# Fitting a minibinder to the surface of EngB

How can a small protein grip a surface where oily side chains lie among charges and exposed backbone groups? It must cover the hydrophobic parts without crowding them, and offer new partners to any polar groups it takes away from water. That is the problem posed by this site on the probable GTP-binding protein EngB from Campylobacterota, where helices, strands and loops meet.

Target sequence: MIEIVDAKFITSAPNVSAAPESLEQNEVVFMARSNVGKSSLLNALTNHKGLAKVSSTPGKTRLINYFDVTFMNRDDNSKSLVKFVDLPGFGYAKVSKSMKYDWEKNLTDYISQREQIKLFIHLIDCRHPHLDIDTDVSEFLFDTVRENQYILQIFTKIDKLNQKEQSALRKQFPNAMMVSSSKKRGTLKAIKVIYDILHEQNNED

Starting minibinder: SEVEDNVDRVLREVGITNPTDEDLDDMRDAIRKTRRAPGPIPPVFAEGYKIFVFFDADGNFGLRYVPWDDSRR

The two are predicted to dock like this:
């Protein structure tokens, strides 16, 4: 059984060039459109009230937030340290002269340049699974992901769907996970999947 | 088997002619991982391509590939 037993805010960075130095590939990056429930999920996964609460920042600079997260494997009492990275929520600027996409350069630079990222977690509100901006993010991630990097889609707020709607969503997105932060549904399974990716077994499965 | 049939389809559709044993194992692993279980989909790299395999809503095998510079691998 895998659990998260500690989580601490460490630092913030405005862009990839200011990101903490590291020799390890152990970053799990959380990506979402605003109001999808990213902060609620981070708090639910870590059992830490207010861990990912980001108030208005001075000067309106949007920051990348870093958290040290300790996983416990209860089968052997081992601990491992993982870095959760909370990216600013992405927006989709409809008004553009020539481009459909208008993402902040700092966001796209982080995603494309940060080799320490092991796992991209793309959060999608289960009530709106086919928004153009989420499709665009998915296409960007598929175009950008490198060897030994992984993409995981997680649908949030699944408690807002009835059983028929949940079943239809699972059929449409068989590899995506589904969670409810408020009900703590699917959160332990998500922790296990994150752990397995970070500790992947390469040759014996 | 379904896995080997789908590997053969990847080789044919992408045009991979000299796969290594590691390339074939990576394809098998990706196909198995994307079948049935919720979880991440790993990319496969072979002969200058980045390859993604998936099963659509109807259960049909599909793939997507793009050119990829092996030096970035």
């Amino acid at each position: 059984m895998i659990e998260i037993v500690d989580a601490k805010f460490i630092t913030s960075a405005p862009n990839v060039s200011a990101a903490p130095e590291s020799l390890e590939q152990n970053e799990v990056v959380f990506m979402a459109r605003s109001n999808v429930g990213k902060s609620s999920l981070l708090n639910a996964l870590t059992n830490h009230k207010g861990l990912a609460k980001v108030s208005s920042t001075p000067g309106k600079t949007r920051l990348i937030n870093y958290f040290d997260v300790t996983f416990m494997n209860r089968d052997d009492n081992s601990k491992s340290l993982v870095k959760f990275v909370d990216l600013p929520g992405f927006g989709y600027a409809k008004v553009s002269k020539s481009m459909k996409y208008d993402w902040e350069k700092n966001l796209t630079d982080y995603i494309s340049q940060r080799e320490q990222i092991k796992l991209f977690i793309h959060l999608i509100d289960c009530r709106h699974p086919h928004l153009d901006i989420d499709t665009d993010v998915s296409e960007f991630l598929f175009d950008t992901v490198r060897e030994n990097q992984y993409i995981l889609q997680i649908f949030t707020k699944i408690d807002k769907l009835n059983q028929k709607e949940q079943s239809a969503l699972r059929k449409q997105f068989p590899n995506a996970m589904m969670v409810s932060s408020s009900k703590k549904r699917g959160t332990l399974k998500a922790i296990k999947v994150i752990y397995d990716i970070l500790h992947e077994q390469n040759n014996e499965d | 088997s379904e896995v080997e049939d789908n590997v053969d389809r990847v080789l044919r559709e992408v045009g991979i002619t000299n796969p290594t044993d590691e390339d074939l194992d990576d394809m098998r692993d990706a196909i198995r991982k994307t079948r049935r279980a919720p979880g991440p989909i790993p990319p496969v790299f072979a002969e200058g391509y980045k390859i993604f395999v998936f099963f659509d809503a109807d259960g049909n095998f599909g793939l997507r590939y793009v050119p990829w510079d092996d030096s970035r691998r």

All structures and binding effects described here are computed rather than measured. Each trial alters the working design, meaning the best design so far. The binder has 73 residues, and every residue named with a higher number belongs to the target.

## Trial 1

Q: What does Pro40Tyr/Arg72Gln, a change in each of two loops, do to the starting design?

A: It is predicted to bind far more weakly. Binder Pro40 rests against target Tyr150 and Ile197, while Arg72 only grazes Arg146. The variant cannot be placed reliably on the target, so its new contacts are unknown. Tyrosine may be too bulky for the space proline occupies, but the two changes cannot be judged separately. The starting design stays.

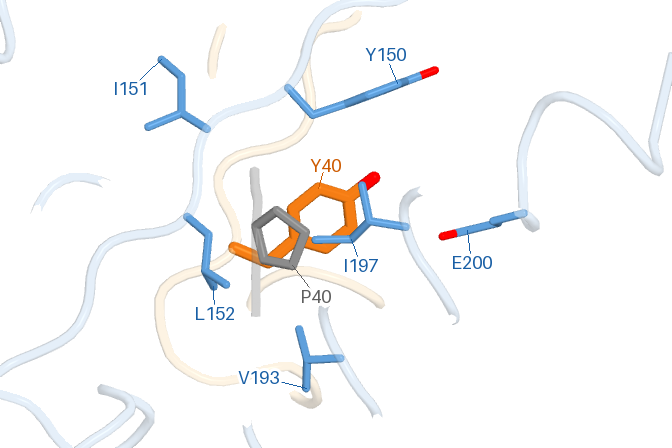
Pro40Tyr is shown with the old side chain in gray, the new one in orange and target residues, including Tyr150, Leu152 and Ile197, in blue. Throughout, dashed lines are the polar contacts of just the one model drawn; the text counts only contacts that most of the models share.

## Trial 2

Q: How does Pro40Leu/Phe52Tyr fare, pairing a loop change with one in the second strand?

A: The pair is expected to hurt and is dropped. Leu40 meets target Tyr150 and Ile197 as proline does, and Tyr52 keeps phenylalanine's contacts with Phe142 and Val145. However, the binder shifts. Its Ala37 reaches Val193, Pro38 reaches Ala176 and Gly39 gains a backbone hydrogen bond with Gln153, while Thr34 loses its bond to Asn175. The larger side chains may fit only in a less favorable position.

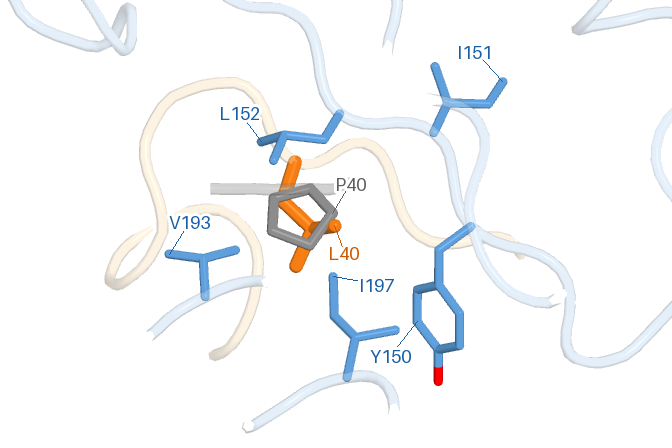
Pro40Leu appears beside target Tyr150, Leu152, Val193 and Ile197.

## Trial 3

Q: What happens with Ala57Phe alone, which puts an aromatic ring in a binder loop?

A: This is expected to reduce affinity sharply, so the working design is unchanged. Ala57 lies against target Lys171, whereas the variant has no dependable bound arrangement. In this setting a ring may not fit where a methyl group does, though there are no new contacts to confirm that.

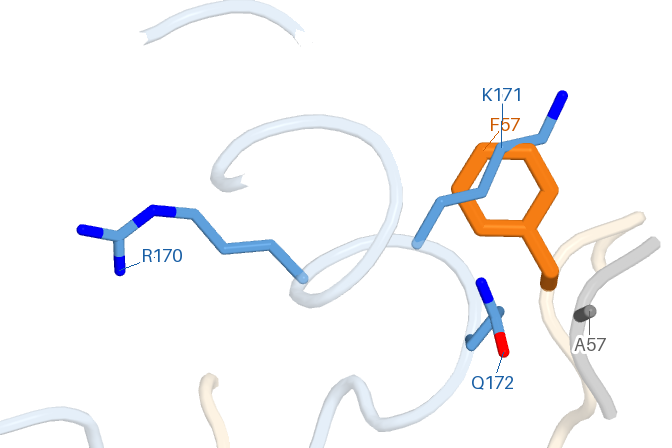
Ala57Phe is laid onto the earlier design's pose, near target Arg170, Lys171 and Gln172.

## Trial 4

Q: What follows from Thr34Leu/Ala57Gln, in the second helix and that same loop?

A: The variant is predicted to bind more weakly and is set aside. Beforehand, binder Thr34 makes a backbone hydrogen bond with target Asn175, and Ala57 touches Lys171. Afterward the binder's placement is uncertain, so the contacts cannot show which change is responsible.

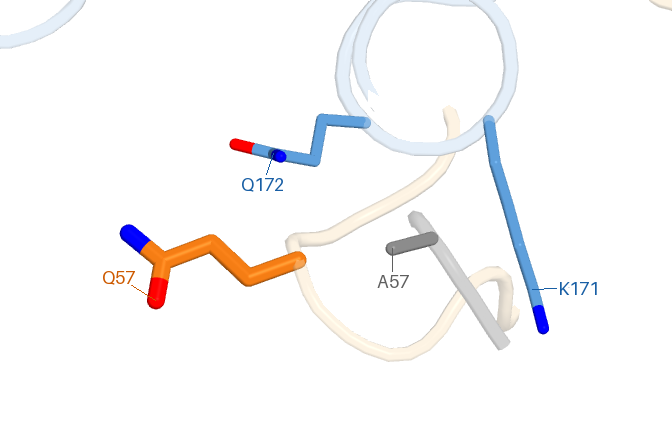
Ala57Gln is overlaid on the earlier design's pose, with target Lys171 and Gln172.

## Trial 5

Q: Glu22Ala/Pro42Lys removes an acid from the second helix and adds a base to the first strand. What is the effect?

A: It is predicted to bind far more tightly and becomes the working design. Position 22 has no lasting contact with the target in either form. Lys42 lies against target Tyr150, as proline did, and the bond between binder Thr34 and Asn175 disappears. Lysine's long hydrocarbon stem can cover an aromatic ring, and both changes make the binder less negative, which may suit a site containing Asp143 and Glu147. Neither change is tested alone, so the credit belongs to the pair.

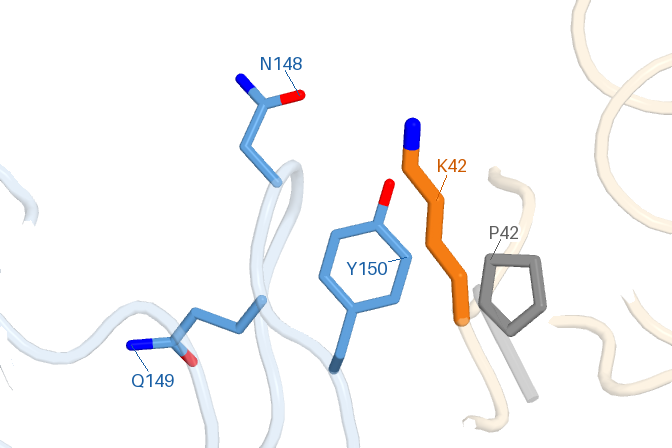
Pro42Lys is drawn with target Asn148, Gln149 and Tyr150.

## Trial 6

Q: How does the new working design respond to Phe52Tyr/Ala57Phe?

A: These changes are expected to hurt badly, and neither is kept. Binder Phe52 touches target Phe142 and Val145, but Tyr52 retains only Phe142. Phe57 stays against Lys171 as alanine does, and binder Arg64 loses its salt bridge to Glu139. A hydroxyl may be unwelcome on this hydrophobic patch, although Ala57Phe has already fared poorly alone and could account for the loss.

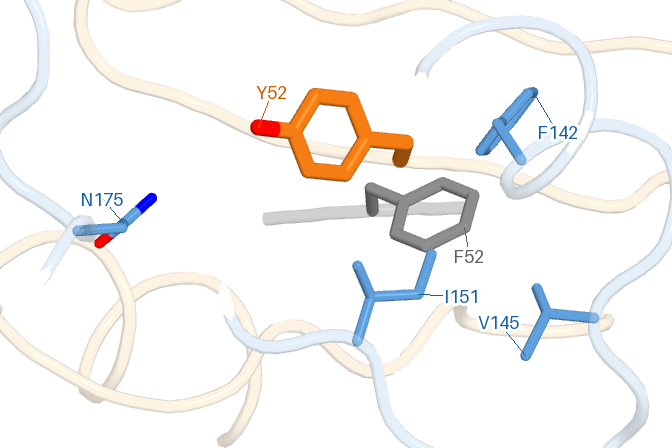
Phe52Tyr is seen among target Phe142, Val145, Ile151 and Asn175.

## Trial 7

Q: What comes of Arg64Asn/Trp68Val, which shortens side chains in the third strand and the loop after it?

A: The design is predicted to bind more weakly, so both originals stay. Arg64 forms a salt bridge with target Glu139 and leans on Phe142, while Trp68 brushes the stretch from Asp143 to Arg146. Neither replacement keeps a steady hold, probably for lack of reach. Binder Lys33 and Arg72 gain hydrogen bonds, but Asp26 comes close to target Glu147, bringing two negative charges together.

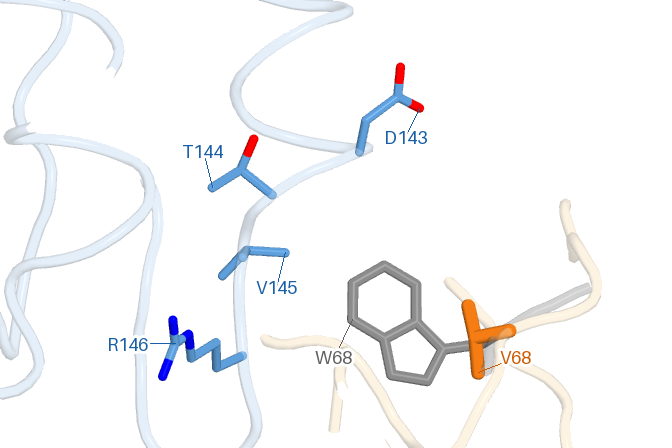
Trp68Val is shown alongside target Asp143, Thr144, Val145 and Arg146.

## Trial 8

Q: Does Asp56Tyr, in the second strand, help or hurt?

A: It is expected to hurt and is not kept. Asp56 only skims target Pro174, whereas tyrosine settles against it. Binder Phe54 also gains contact with Phe142, while Ala37 leaves Asn175. An aromatic ring against proline is usually favorable, so the contacts do not readily explain this result.

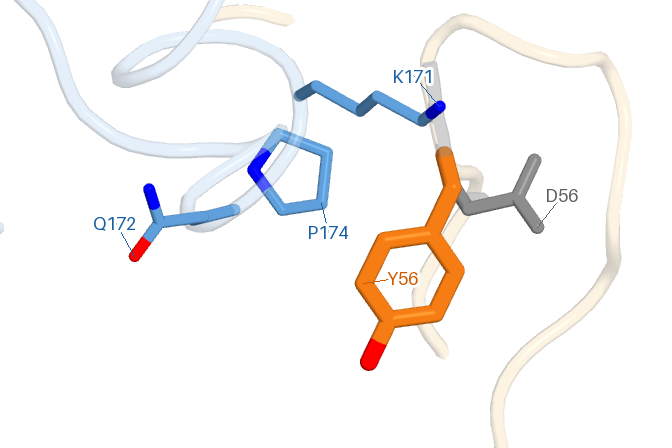
Asp56Tyr appears with target Lys171, Gln172 and Pro174.

## Trial 9

Q: What does Phe45Met do in the first strand?

A: The change is expected to reduce affinity, and Phe45 stays. Both side chains lie along target Arg146 and Glu147, but a flat, rigid ring may cover their hydrocarbon portions better than flexible methionine. Binder Lys50 gains contact with Asp143, while Asp26 again approaches the like-charged Glu147, which may add to the cost.

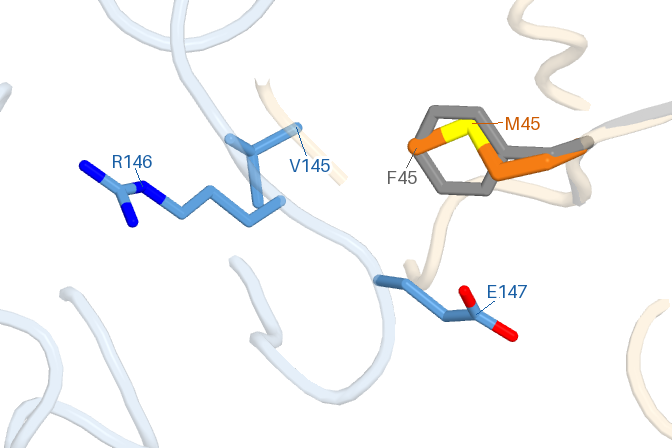
Phe45Met is drawn next to target Val145, Arg146 and Glu147.

## Trial 10

Q: How does Ala37Thr/Arg64Asn, in a loop and the third strand, compare with the working design?

A: It is predicted to bind more weakly and is discarded. Ala37's contact with target Asn175 goes, as do Arg64's contacts with Glu139 and Phe142, and neither replacement finds a stable partner. Binder Asp26 once more nears Glu147. Both trials containing Arg64Asn lose ground, which suggests that the long, positive side chain is useful here, though neither isolates it.

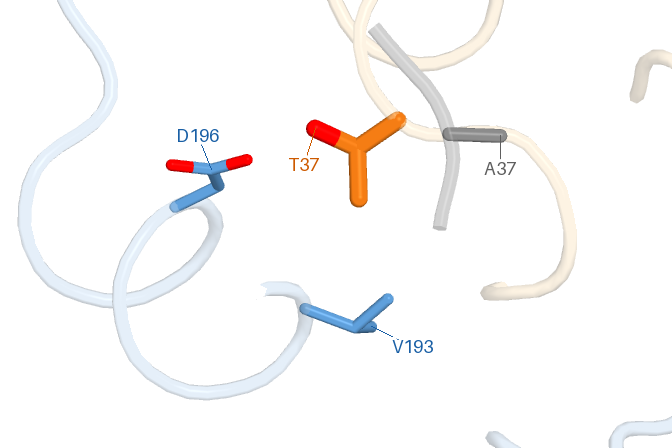
Ala37Thr is shown near target Val193 and Asp196, with the old binder laid onto the new pose.

## Trial 11

Q: What results from Ala57Phe/Gly62His, which enlarges a loop residue and a third-strand residue?

A: The combination is expected to enhance affinity, and both changes are carried forward. His62 reaches target Pro174, where glycine offered no lasting contact. Position 57 leaves Lys171 and lightly touches Arg170 and Pro174. Elsewhere, binder Pro40 gains Leu152, Phe54 gains Asn175 and Asp56 closes on Pro174, while Ala37, Pro38 and Phe45 lose contacts with Asn175, Met177 and Arg146, respectively.

Ala57Phe appears in two earlier variants that fare very poorly, so its effect seems to depend on its surroundings. With His62 present, the binder may sit in a way that leaves room for the ring.

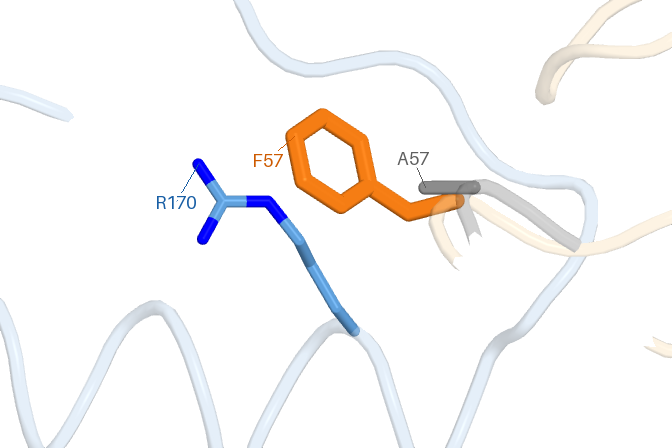
Ala57Phe is shown beside target Arg170, with the old binder superimposed on the new pose.

## Trial 12

Q: Arg35Glu/Pro40Trp reverses a charge in the second helix and enlarges a loop residue. How does it fare?

A: It is expected to reduce affinity greatly and is rejected. In the working design, Pro40 nestles among target Tyr150, Leu152, Val193 and Ile197, and Arg35 just reaches Val193. No trustworthy pose emerges for the variant. Tryptophan plausibly overfills this hydrophobic hollow, although the charge reversal may also contribute.

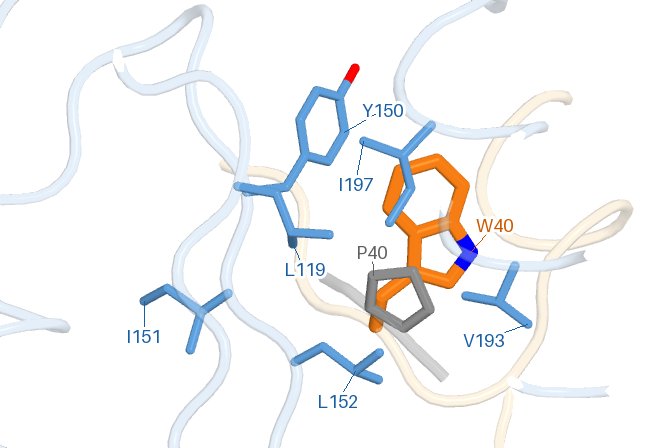
Pro40Trp is drawn among target Leu119, Tyr150, Leu152, Val193 and Ile197.

## Trial 13

Q: What happens when Phe57Arg puts a positive charge in the loop?

A: The binder is predicted to bind much more weakly, so Phe57 remains. Arginine trades the ring's light contacts with target Arg170 and Pro174 for a place against Lys171, where like charges may repel. Binder Lys33 loses a hydrogen bond to Asn202, Pro40 loses Leu152 and Phe54 loses Asn175. New contacts from Thr34, Pro38 and Phe45 apparently do not compensate.

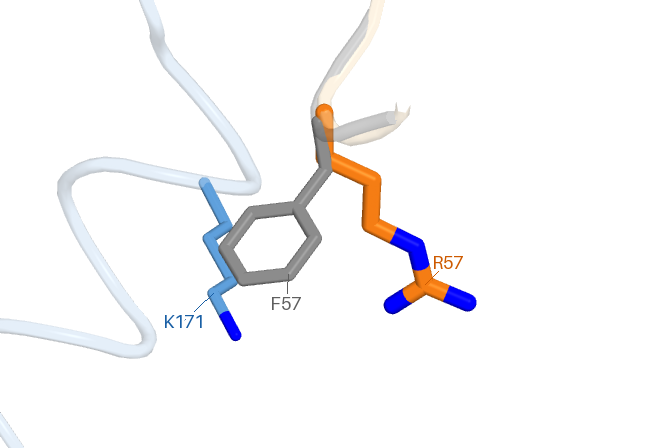
Phe57Arg appears by target Lys171, with the old binder laid onto the new pose.

## Trial 14

Q: What is the effect of Lys50Phe/Phe57Leu, in the second strand and the following loop?

A: Together they are expected to hurt, and the working design stands. Lys50 donates hydrogen bonds to the backbone of target Phe142, Asp143 and Val145. Phenylalanine preserves the nonpolar contact with Val145 but has no side-chain donor. Leu57 exchanges the light contacts of Phe57 for a backbone hydrogen bond with Pro174 and contact with Asn175, while binder His62 loses Pro174. The missing lysine bonds are a likely cause, but the pairing leaves that unproven.

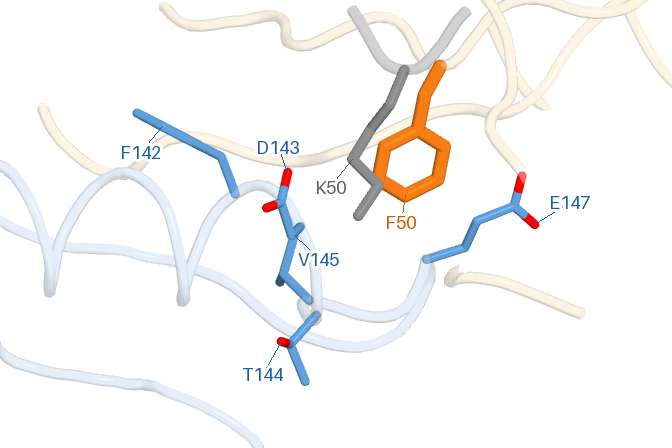
Lys50Phe is shown with target Phe142, Asp143, Val145 and Glu147.

## Trial 15

Q: How does the single loop change Pro40Ala turn out?

A: It is expected to help and joins the working design. Where proline touches target Tyr150, Leu152, Val193 and Ile197, alanine keeps only Tyr150. In exchange, binder Ala37 meets Ile197 and Phe57 meets Ala176. A smaller residue with a freer backbone may let the surrounding interface settle, so a position can serve the binder better while touching less of the target itself.

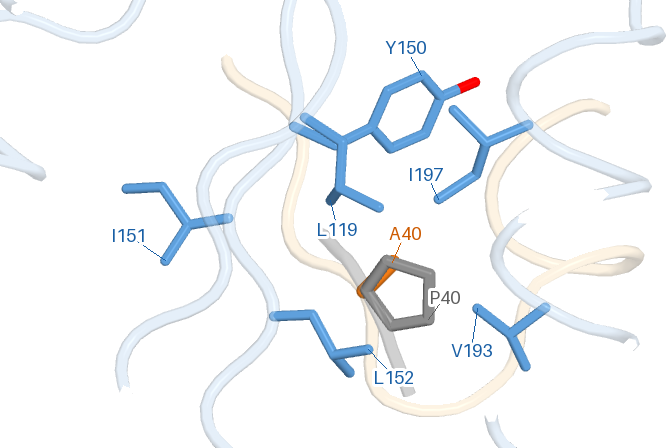
Pro40Ala is seen with target Tyr150, Leu152, Val193 and Ile197.

## Trial 16

Q: What does Ala40Leu/Phe54Ile do, with branched side chains in the loop and the second strand?

A: The variant is predicted to bind far more weakly and is dropped. Leu40 adds target Leu152 and Ile197 to alanine's contact with Tyr150. Ile54 gives up the ring's hold on Pro174 and Asn175 and merely grazes Phe142. Binder Ala37, Ile41 and Pro43 lose contacts, while Phe45, Phe52 and Arg64 gain some. Leucine may displace Ala37 from Ile197, and isoleucine may be too short to replace the ring. Either could contribute.

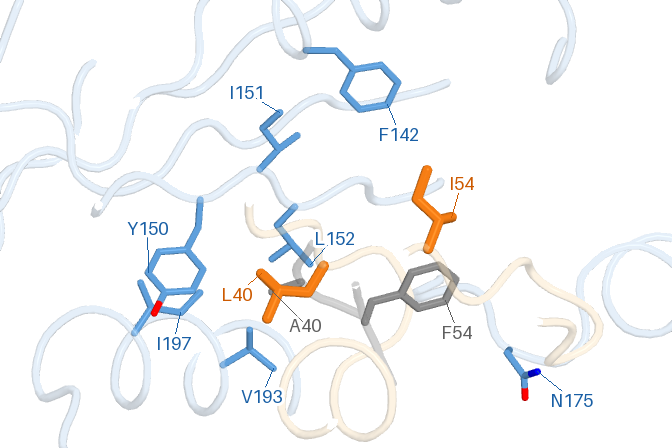
Ala40Leu/Phe54Ile is drawn with target Phe142, Tyr150, Leu152, Asn175 and Ile197.

## Trial 17

Q: What comes of the loop changes Ala37Thr/Phe57Met?

A: Predicted affinity is about the same, so the working design is retained. Thr37 keeps alanine's contact with target Ile197 and adds Asp196. Met57 touches only Met177, whereas phenylalanine also reaches Ala176 and Lys189, and binder Ala40 loses Tyr150. The gains and losses may cancel, or both changes may simply be tolerated.

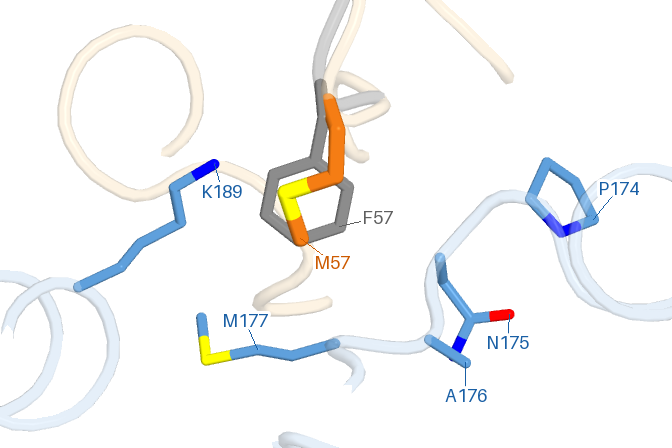
Phe57Met appears alongside target Pro174, Ala176, Met177 and Lys189.

## The resulting design

The best design is the one from trial 15. It carries Glu22Ala/Pro40Ala/Pro42Lys/Ala57Phe/Gly62His and is predicted to bind far more tightly than the start, with a confidently modelled interface.

Final sequence: SEVEDNVDRVLREVGITNPTDADLDDMRDAIRKTRRAPGAIKPVFAEGYKIFVFFDFDGNFHLRYVPWDDSRR

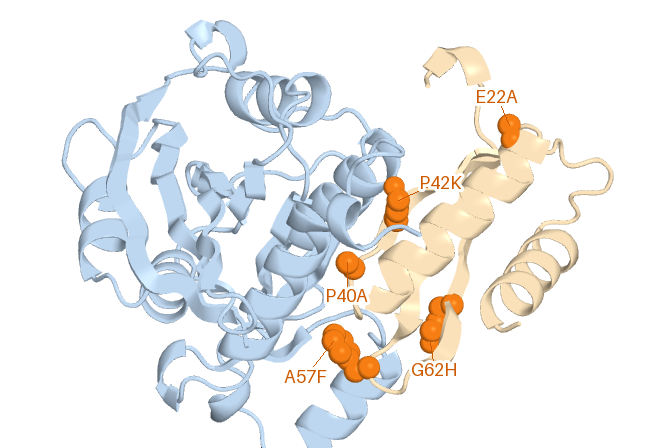
The whole final complex is shown with the target in pale blue, the binder in pale orange and the side chains that differ from the start as orange spheres.

## What this target wants from a binder

The predictions favor an interface carried largely by the binder's strands. In the first, Ile41 pairs its backbone with target Ile151 and touches Phe142 and Asn175. Lys42 lies along Tyr150 and hydrogen bonds to the backbone of Glu147, a residue that Pro43 and Phe45 also cover. A ring is preferred to methionine at position 45. In the second strand, position 50 appears to need a long hydrogen bond donor such as lysine for the target backbone around Asp143. Nonpolar rings suit position 52, against Phe142, and position 54, against Pro174 and Asn175.

Around this core, the predictions favor a small residue at position 40, and Phe57 together with His62, which joins Asp56 at target Pro174. Methionine at 57 is tolerated alongside Thr37. Salt bridges from binder Lys33 to Glu200 and from Arg72 to Asp143 complete the modelled interface.

The predictions argue against arginine at 57, tyrosine at 56 and Phe57 without His62. With less certainty, because the changes come in pairs, they also disfavor bulky residues at 40, tyrosine at 52, isoleucine at 54, phenylalanine at 50 and a shorter side chain at 64.